Target, bacterial DSBA oxidoreductase: MITTATGELSLPVSDRDHIRGPKNAPVTLVEYSDYECPYCGRAHFIVKELQQLTGDLMRFVYRHFPLTSVHPHAEQAAEAAEAAGAQGKFWEMHNHLLEHQQALDRKHLIEYAANLGLDVPRFSHELAEHAHVARIREDLLSGIQSGVNGTPTFFINGVRHDGSYDLRSLLAAIQNAAES

Starting nanobody, numbered sequentially along its chain: QVQLVETGGGLVQPGGSLRLSCTASGFTVSSLAMNWVRQAPGKGLEWLSGISGGSGTTYYADSVKGRFTISRDNAKNTLYLQMNSLQPDDTAVYFCAKDPTVVYDDGGESSVEDYWGQGTQVTVSS

The predicted pose of the binder on its target:
Amino acid sequence: MITTATGELSLPVSDRDHIRGPKNAPVTLVEYSDYECPYCGRAHFIVKELQQLTGDLMRFVYRHFPLTSVHPHAEQAAEAAEAAGAQGKFWEMHNHLLEHQQALDRKHLIEYAANLGLDVPRFSHELAEHAHVARIREDLLSGIQSGVNGTPTFFINGVRHDGSYDLRSLLAAIQNAAES
Amino acid sequence: QVQLVETGGGLVQPGGSLRLSCTASGFTVSSLAMNWVRQAPGKGLEWLSGISGGSGTTYYADSVKGRFTISRDNAKNTLYLQMNSLQPDDTAVYFCAKDPTVVYDDGGESSVEDYWGQGTQVTVSS
């Protein structure tokens, strides 16, 4: 049986992760998320506002959790984010994917890469060969081991946030974690 | 009700082959994405291979690409991993798992389930 302690992150944040914000922030917010999940799209705007409100108190980590049983484009959108990341544009593609969740088919993903100025032949090849699926599956596996039971799921300093993920609830939890 | 049972592990010499089986009950193996994962002694979990539901598109980690082949037999409701050219660093417990499925969605968040087998030991040694 592969399980972890209740509500704790099983894979610590490290250099393998996509991290935005100050390296030495006292709070690390980890999100396990699906680019095709409407709730994750809503959470995207909440996280953007959290980053403005918290400033240097918080850094943000995004981990893939594609729900392929119901979201047919979620995994390929995650692949697009990773392929963009391989060319230094993870967060730009990440933002775009969550802001255009109705347009995640392969044709649109290639258009997004072109608009970001990526090497499109390289990007297209990495999608076709599924070059980044193993990394996405590692994120998914780490989420399962950490007790992720839906998207989005947030961890604050390694502890799963079981409350509402609205702005007020997350901000209060982050501020409390910063004072500990 | 959902159950996954892995079989086919054992001791094999370097360069040898094994075929692992994972028999599913409580769901149809072709209806969802299925995966093979391993855990070597003292190491974390490593994703090896997956096969999509429906279409049967297959995926492989670089560490096993060209050596391992995932497949399924829908009549037997069984997932397979054919492992060739085995080496000592392939020694691990091997698990099959289905991808998480959404079991609840109330417009504010979704809830998912996942299931794993108990694993089967593969040991590659002279």

Every structure and binding outcome below came from prediction, and none was measured.

## Mutant 1

The changes p.Ala33Val, p.Asp105Leu and p.Glu109Asp were made on the starting design, the first template. Ala33 in CDR1 had grazed target Thr68, and both CDR3 acids had brushed target Tyr39. The mutant scored far below the template. Val33 remained peripheral, Leu105 lay lightly against target Asn149 and Gly150, and Asp109 had no lasting contact. Leaving Tyr39 may have mattered, though such faint contacts hardly explained the drop.

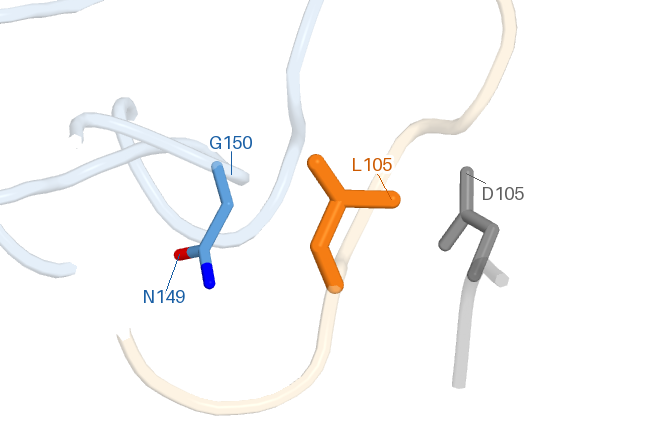
The p.Asp105Leu change near target Asn149 and Gly150, with the old binder overlaid on the new pose (old side chain gray, new orange, target residues blue). These views use one predicted model apiece and draw its polar contacts as dashes; a bond that most other predictions lack is treated as absent in the text.

## Mutant 2

This mutant combined p.Tyr59Arg, p.Asp99Thr, p.Ser111Arg and p.Val112Ala. Tyr59 in CDR2 had rested on target His130 and Val133. In CDR3, Asp99 had hydrogen-bonded to target Thr68 and paired with Arg137, Ser111 had grazed target Asn149, and Val112 had covered target Leu67 and Asn149, bonding to the latter backbone to backbone. The set was predicted to be very harmful. No reliable pose emerged, possibly because a salt bridge and a hydrophobic contact were removed together.

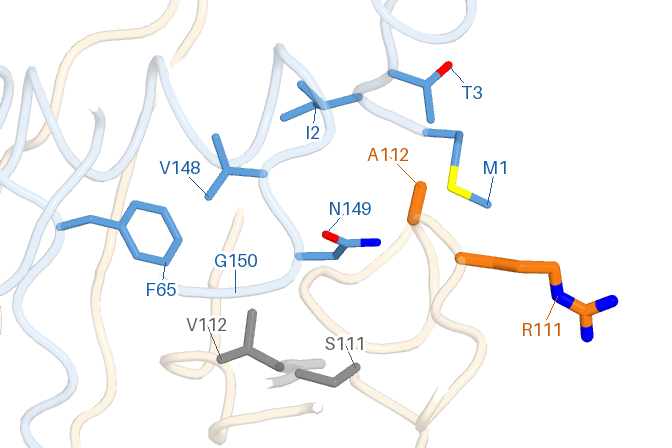
The p.Val112Ala and p.Ser111Arg changes, overlaid on the template's pose near target Phe65, Val148 and Asn149.

## Mutant 3

Next came p.Asn35Tyr, p.Ser111His and p.Asp114Ile. Asn35 in CDR1 had brushed target Arg137, Ser111 had grazed target Asn149, and Asp114 in CDR3 had leaned on target Ile144. The changes were predicted to be harmless but no real gain, and the template stayed. Ile114 kept the Ile144 contact, while Tyr35 and His111 touched the target only lightly. The CDR3 backbone gained hydrogen bonds to target Arg42, Ser69 and Thr151, perhaps offset by binder Pro100 leaving Ile144.

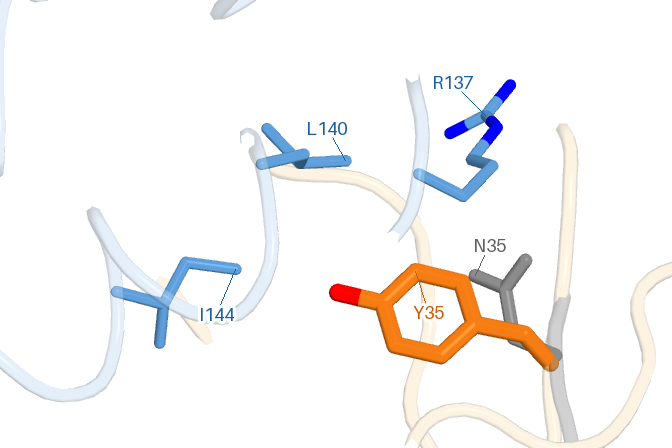
The p.Asn35Tyr change beside target Arg137, Leu140 and Ile144.

## Mutant 4

CDR3 received p.Val102Met, p.Asp105Ala and p.Gly107Met. Val102 had sat against target Leu67 and Val70, while Asp105 had brushed target Tyr39 and the Gly107 backbone had bonded to it. The result was computed to be strongly unfavorable. Those contacts vanished, with Met107 merely grazing target Asn149. The long methionines may have fitted poorly where valine and flexible glycine had sat.

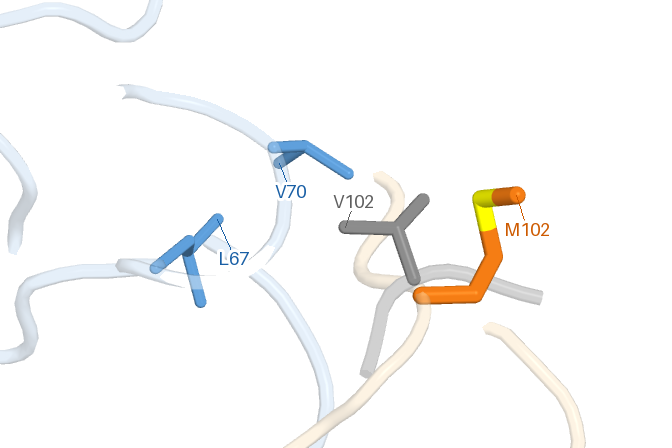
The p.Val102Met change with target Leu67 and Val70.

## Mutant 5

The changes were p.Pro100Gly, p.Gly108Arg, p.Glu109Lys and p.Ser111Thr, all in CDR3. Pro100 had nestled among target Phe65, Leu140 and Ile144; the others had skimmed target Tyr39 or Asn149. This mutant scored far below the template. Gly100 made a backbone hydrogen bond to target Ser69, Arg108 reached target Ser164 and Tyr165, and Lys109 met target Gly150 and Thr153. These gains probably could not replace proline's packing and rigidity.

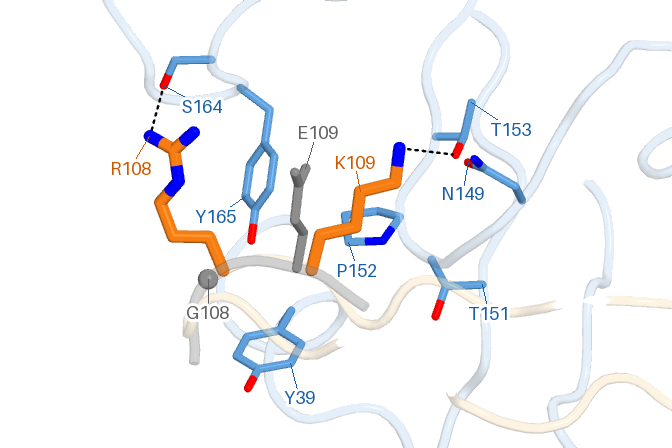
The p.Gly108Arg and p.Glu109Lys changes near target Tyr39, Thr153, Ser164 and Tyr165.

## Mutant 6

Here p.Tyr59Phe joined p.Thr101Asp and p.Asp114Ile. Tyr59 had rested on target His130 and Val133, Thr101 in CDR3 had grazed target Ser69, and Asp114 had met target Ile144. The combination was predicted to be helpful and became the template. Each position kept its partners, so the contacts did not explain the gain. Isoleucine plausibly suited nonpolar Ile144 better than an acid, although mutant 3 had carried it without net benefit.

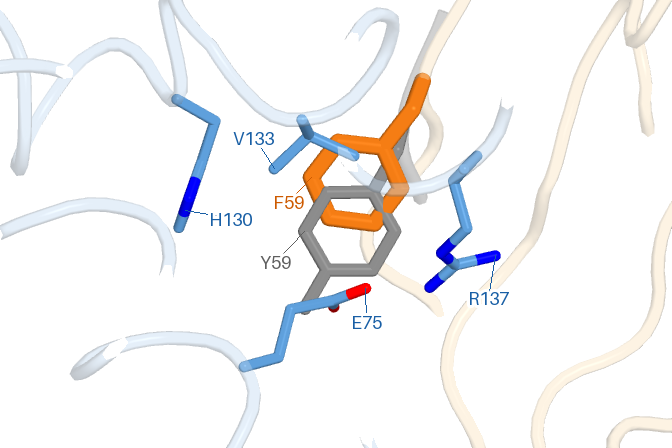
The p.Tyr59Phe change beside target His130 and Val133.

## Mutant 7

This mutant carried p.Gly50Ala, p.Phe59Asn, p.Asp99Glu and p.Tyr104Lys. Gly50 in CDR2 and Tyr104 in CDR3 had lacked stable contacts, Phe59 had covered target His130 and Val133, and Asp99 had bonded to target Thr68. The set was computed to be highly unfavorable. Glu99 engaged target Thr68 and Ser69, but Asn59 lost His130, and binder Pro100 left target Phe65 and Leu140. Ala50, only brushing target Arg137, probably offered little compensation.

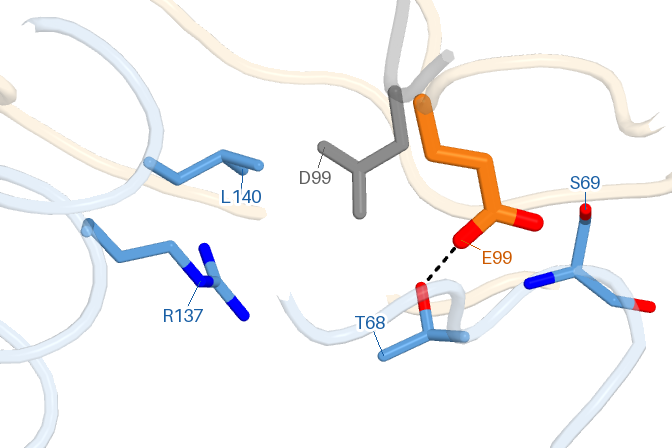
The p.Asp99Glu change among target Thr68, Ser69, Arg137 and Leu140.

## Mutant 8

The same template received p.Gly50Tyr, p.Phe59Thr, p.Asp99Glu and p.Ser110Ile. Gly50 had lacked a partner, Phe59 had covered target His130 and Val133, and Asp99 had bonded to target Thr68. Ser110 in CDR3 had skimmed the target around Cys37, Tyr39 and Thr151. The mutant scored above the template and replaced it.

Tyr50 lay against target Glu75 and Arg137, hydrogen-bonding to Glu75. Thr59 kept the old partners, and Glu99 held Thr68 while forming a salt bridge with Arg137. Ile110 settled against target Cys37, Tyr39 and Leu67 and paired backbones with Thr151. Mutant 7 had shared both Glu99 and the loss of Pro100 packing, so the added surface of Tyr50 and Ile110 was a likely source of the gain.

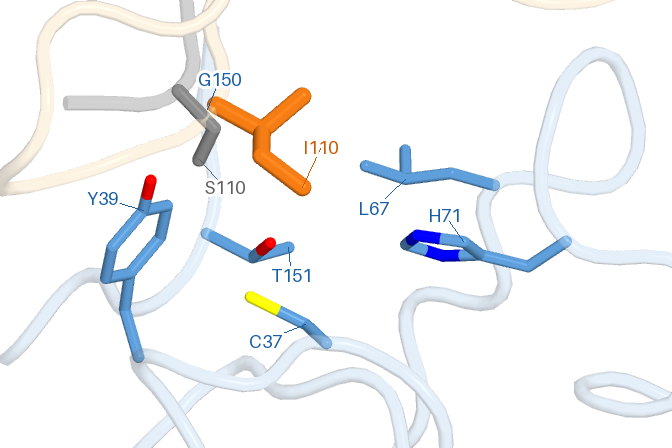
The p.Ser110Ile change among target Cys37, Tyr39, Leu67 and Thr151.

## Mutant 9

The changes were p.Glu99Ile, p.Ile110Thr and p.Val112Tyr. Glu99 had held target Thr68 and Arg137, Ile110 the target patch around Cys37, and Val112 target Leu67 and Asn149. Together they were predicted to be severely harmful. The binder could not be placed with confidence. Lost charge, reduced hydrophobic surface or crowding by tyrosine could each have contributed.

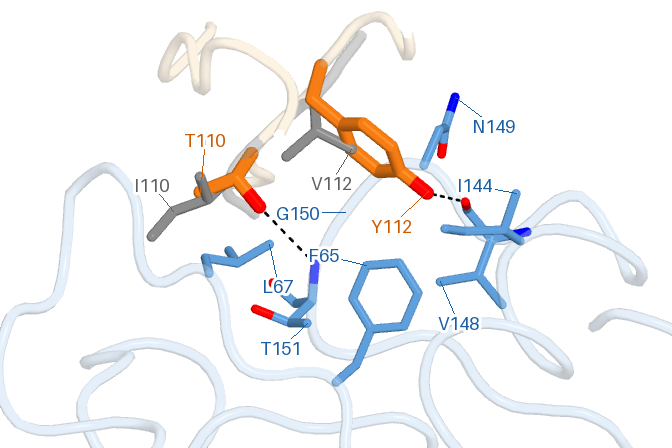
The p.Val112Tyr and p.Ile110Thr changes with target Leu67, Asn149 and Thr151.

## Mutant 10

This mutant combined p.Ala33Leu, p.Gly108Arg, p.Glu109Ser and p.Tyr115Ala. Ala33 and CDR3's Tyr115 had made no lasting contact, the Gly108 backbone had bonded to target Tyr165, and Glu109 had skimmed target Tyr39, Thr151 and Pro152. The set was computed to be favorable and was carried forward. Leu33 now grazed target Thr68 and Arg137, while contacts at the other positions were unchanged, leaving the gain largely unexplained.

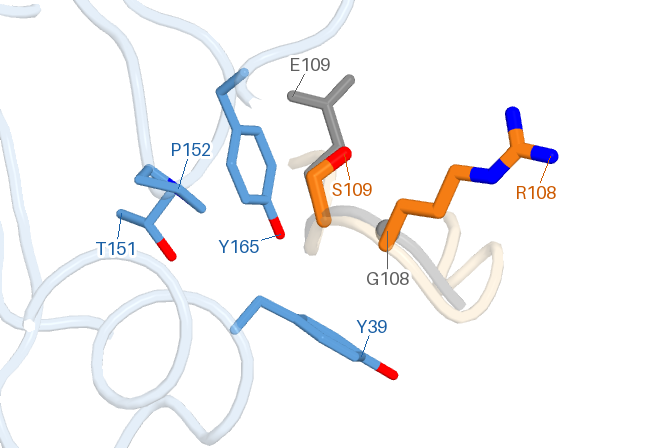
The p.Gly108Arg and p.Glu109Ser changes near target Tyr39, Thr151, Pro152 and Tyr165.

## Mutant 11

Two reversions, p.Leu33Ala and p.Ser109Glu, accompanied p.Asp105Gly. Leu33 and Ser109 had made the light contacts just described, whereas Asp105 had by now settled against target Tyr39 with a hydrogen bond. The mutant scored far below the template. Ala33 and Gly105 lost touch with the target, and Glu109 only brushed Tyr39. Losing Asp105's hold was a plausible cause, inseparable from the reversions.

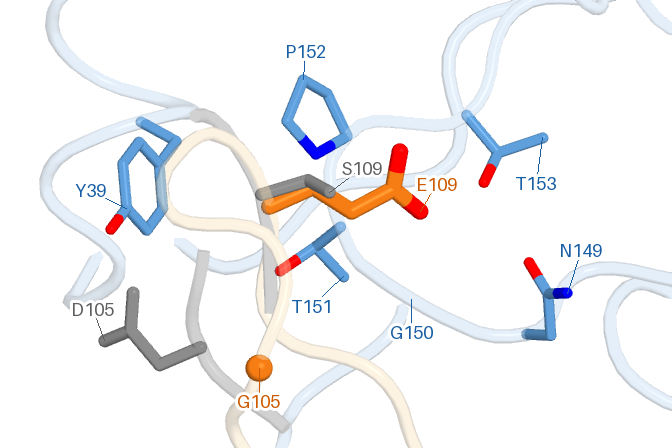
The p.Ser109Glu and p.Asp105Gly changes near target Tyr39, Thr151 and Pro152.

## Mutant 12

Next came p.Tyr50Lys, p.Arg108Trp, p.Ser109Tyr and p.Ile110Ser. Tyr50 had contacted target Glu75, Val133 and Arg137, and Arg108 had bonded to target Tyr165. Ser109 had skimmed the surface, and Ile110 had covered target Cys37, Tyr39 and Leu67. The combination was predicted to be harmful. Lys50 paired with Glu75 but sat near positive Arg137, and Ser110 kept only the backbone bond to target Thr151. Repulsion and lost packing apparently outweighed new contacts from Trp108 to target Arg42 and from Tyr109 along target Asn149 to Thr153.

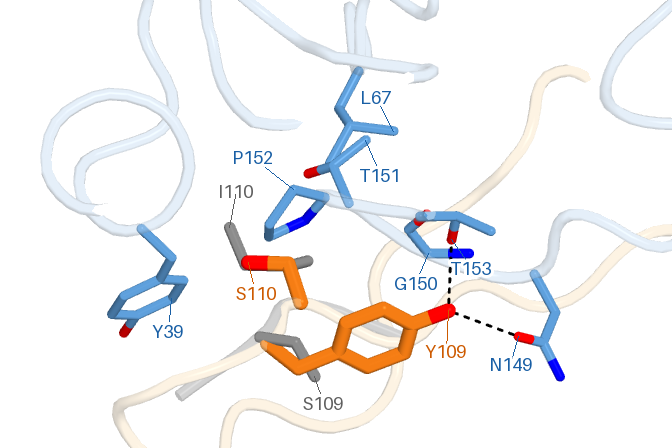
The p.Ile110Ser and p.Ser109Tyr changes with target Tyr39, Leu67 and Asn149 to Thr153.

## Mutant 13

The template received p.Asn35Asp, p.Thr59Gln, p.Asp105Asn and p.Ser111Arg. Asn35 had bonded to target Arg137 and Asp105 to target Tyr39. Thr59 had rested on target His130 and Val133, and Ser111 had grazed target Asn149 and Gly150. The result was computed to be unfavorable. Asn105 kept Tyr39 and Arg111 bonded to Asn149, but Gln59 lost Val133. Asp35 gained a salt bridge to Arg137 as binder Glu99 lost its own, suggesting that the acids competed.

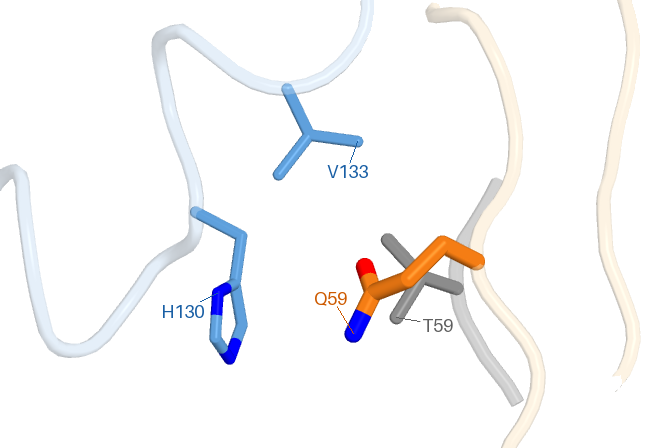
The p.Thr59Gln change beside target His130 and Val133.

## Mutant 14

The changes were p.Tyr50His, p.Glu99Ser, p.Arg108Lys and p.Ser109Trp. Tyr50 and Glu99 had shared target Arg137 while bonding to target Glu75 and Thr68, respectively. Arg108 had bonded to target Tyr165, and Ser109 had made only glancing contacts. This mutant scored far below the template. It gave no dependable pose, like the other mutants lacking an acid at binder position 99, which suggested that this charge mattered.

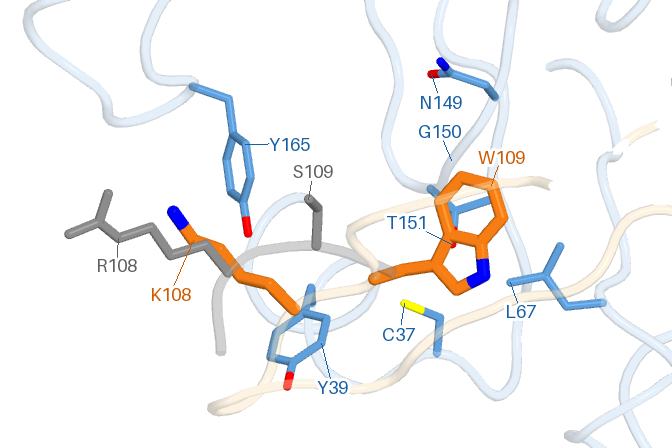
The p.Ser109Trp and p.Arg108Lys changes, overlaid on the template's pose near target Tyr39, Thr151 and Tyr165.

## Mutant 15

This mutant carried p.Leu33Ile, p.Tyr50Glu and p.Arg108Lys. Leu33 had grazed target Thr68 and Arg137, Tyr50 had contacted target Glu75, Val133 and Arg137, and the Arg108 backbone had bonded to target Tyr165. The set was predicted to be harmful. Ile33 pressed against Thr68, and Lys108 kept the backbone bond. Glu50 paired with Arg137 but lay near negative Glu75, and binder Asn35 and Glu99 lost their bonds to Arg137. Taken with mutant 12, this suggested that either charge at position 50 met a repelling neighbor.

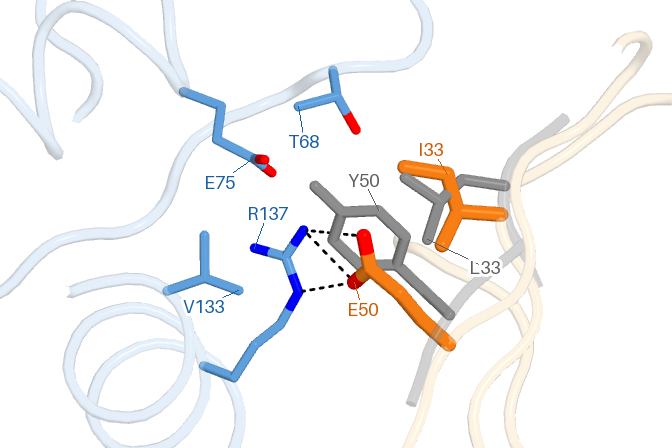
The p.Tyr50Glu and p.Leu33Ile changes among target Thr68, Glu75, Val133 and Arg137.

## What the predictions favored

Mutant 10 was the best design, scoring far above the start with a confidently predicted interface: QVQLVETGGGLVQPGGSLRLSCTASGFTVSSLLMNWVRQAPGKGLEWLSYISGGSGTTTYADSVKGRFTISRDNAKNTLYLQMNSLQPDDTAVYFCAKEPDVVYDDGRSISVEIAWGQGTQVTVSS

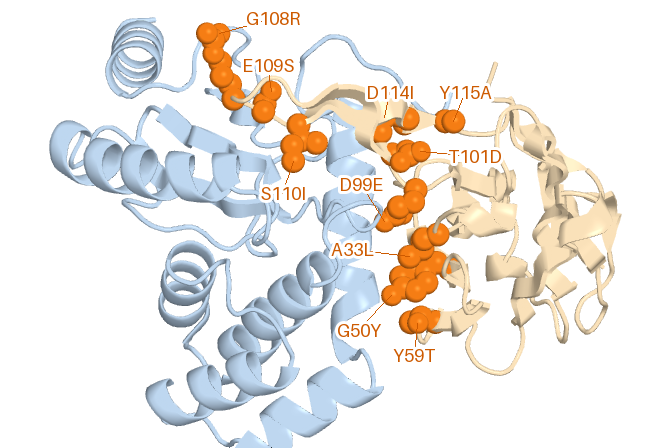
The final complex, with the target pale blue, the binder pale orange and side chains that differ from the start as orange spheres.

Changes always came in groups, so each preference was an inference. Around target Arg137, the predictions favored an acid at binder position 99, neutral asparagine at 35, and tyrosine at 50, which also reached target Glu75. At binder position 59, tyrosine, phenylalanine and threonine all covered target His130 and Val133.

In CDR3, they favored Pro100 and compact hydrophobic side chains at 102, 110, 112 and 114, with Asp105 on target Tyr39 and backbone bonds from 108, 110 and 112. The unvaried framework residues Val37, Leu45, Trp47, Phe95 and Trp116 supplied nonpolar packing against target Ile2 and the helical surface from Val133 to Gln145.

The predictions disfavored mutants that removed the binder's acid at 99, put a charge at 50, added an acid at 35, or gave up hydrophobic CDR3 packing, even when new hydrogen bonds appeared elsewhere.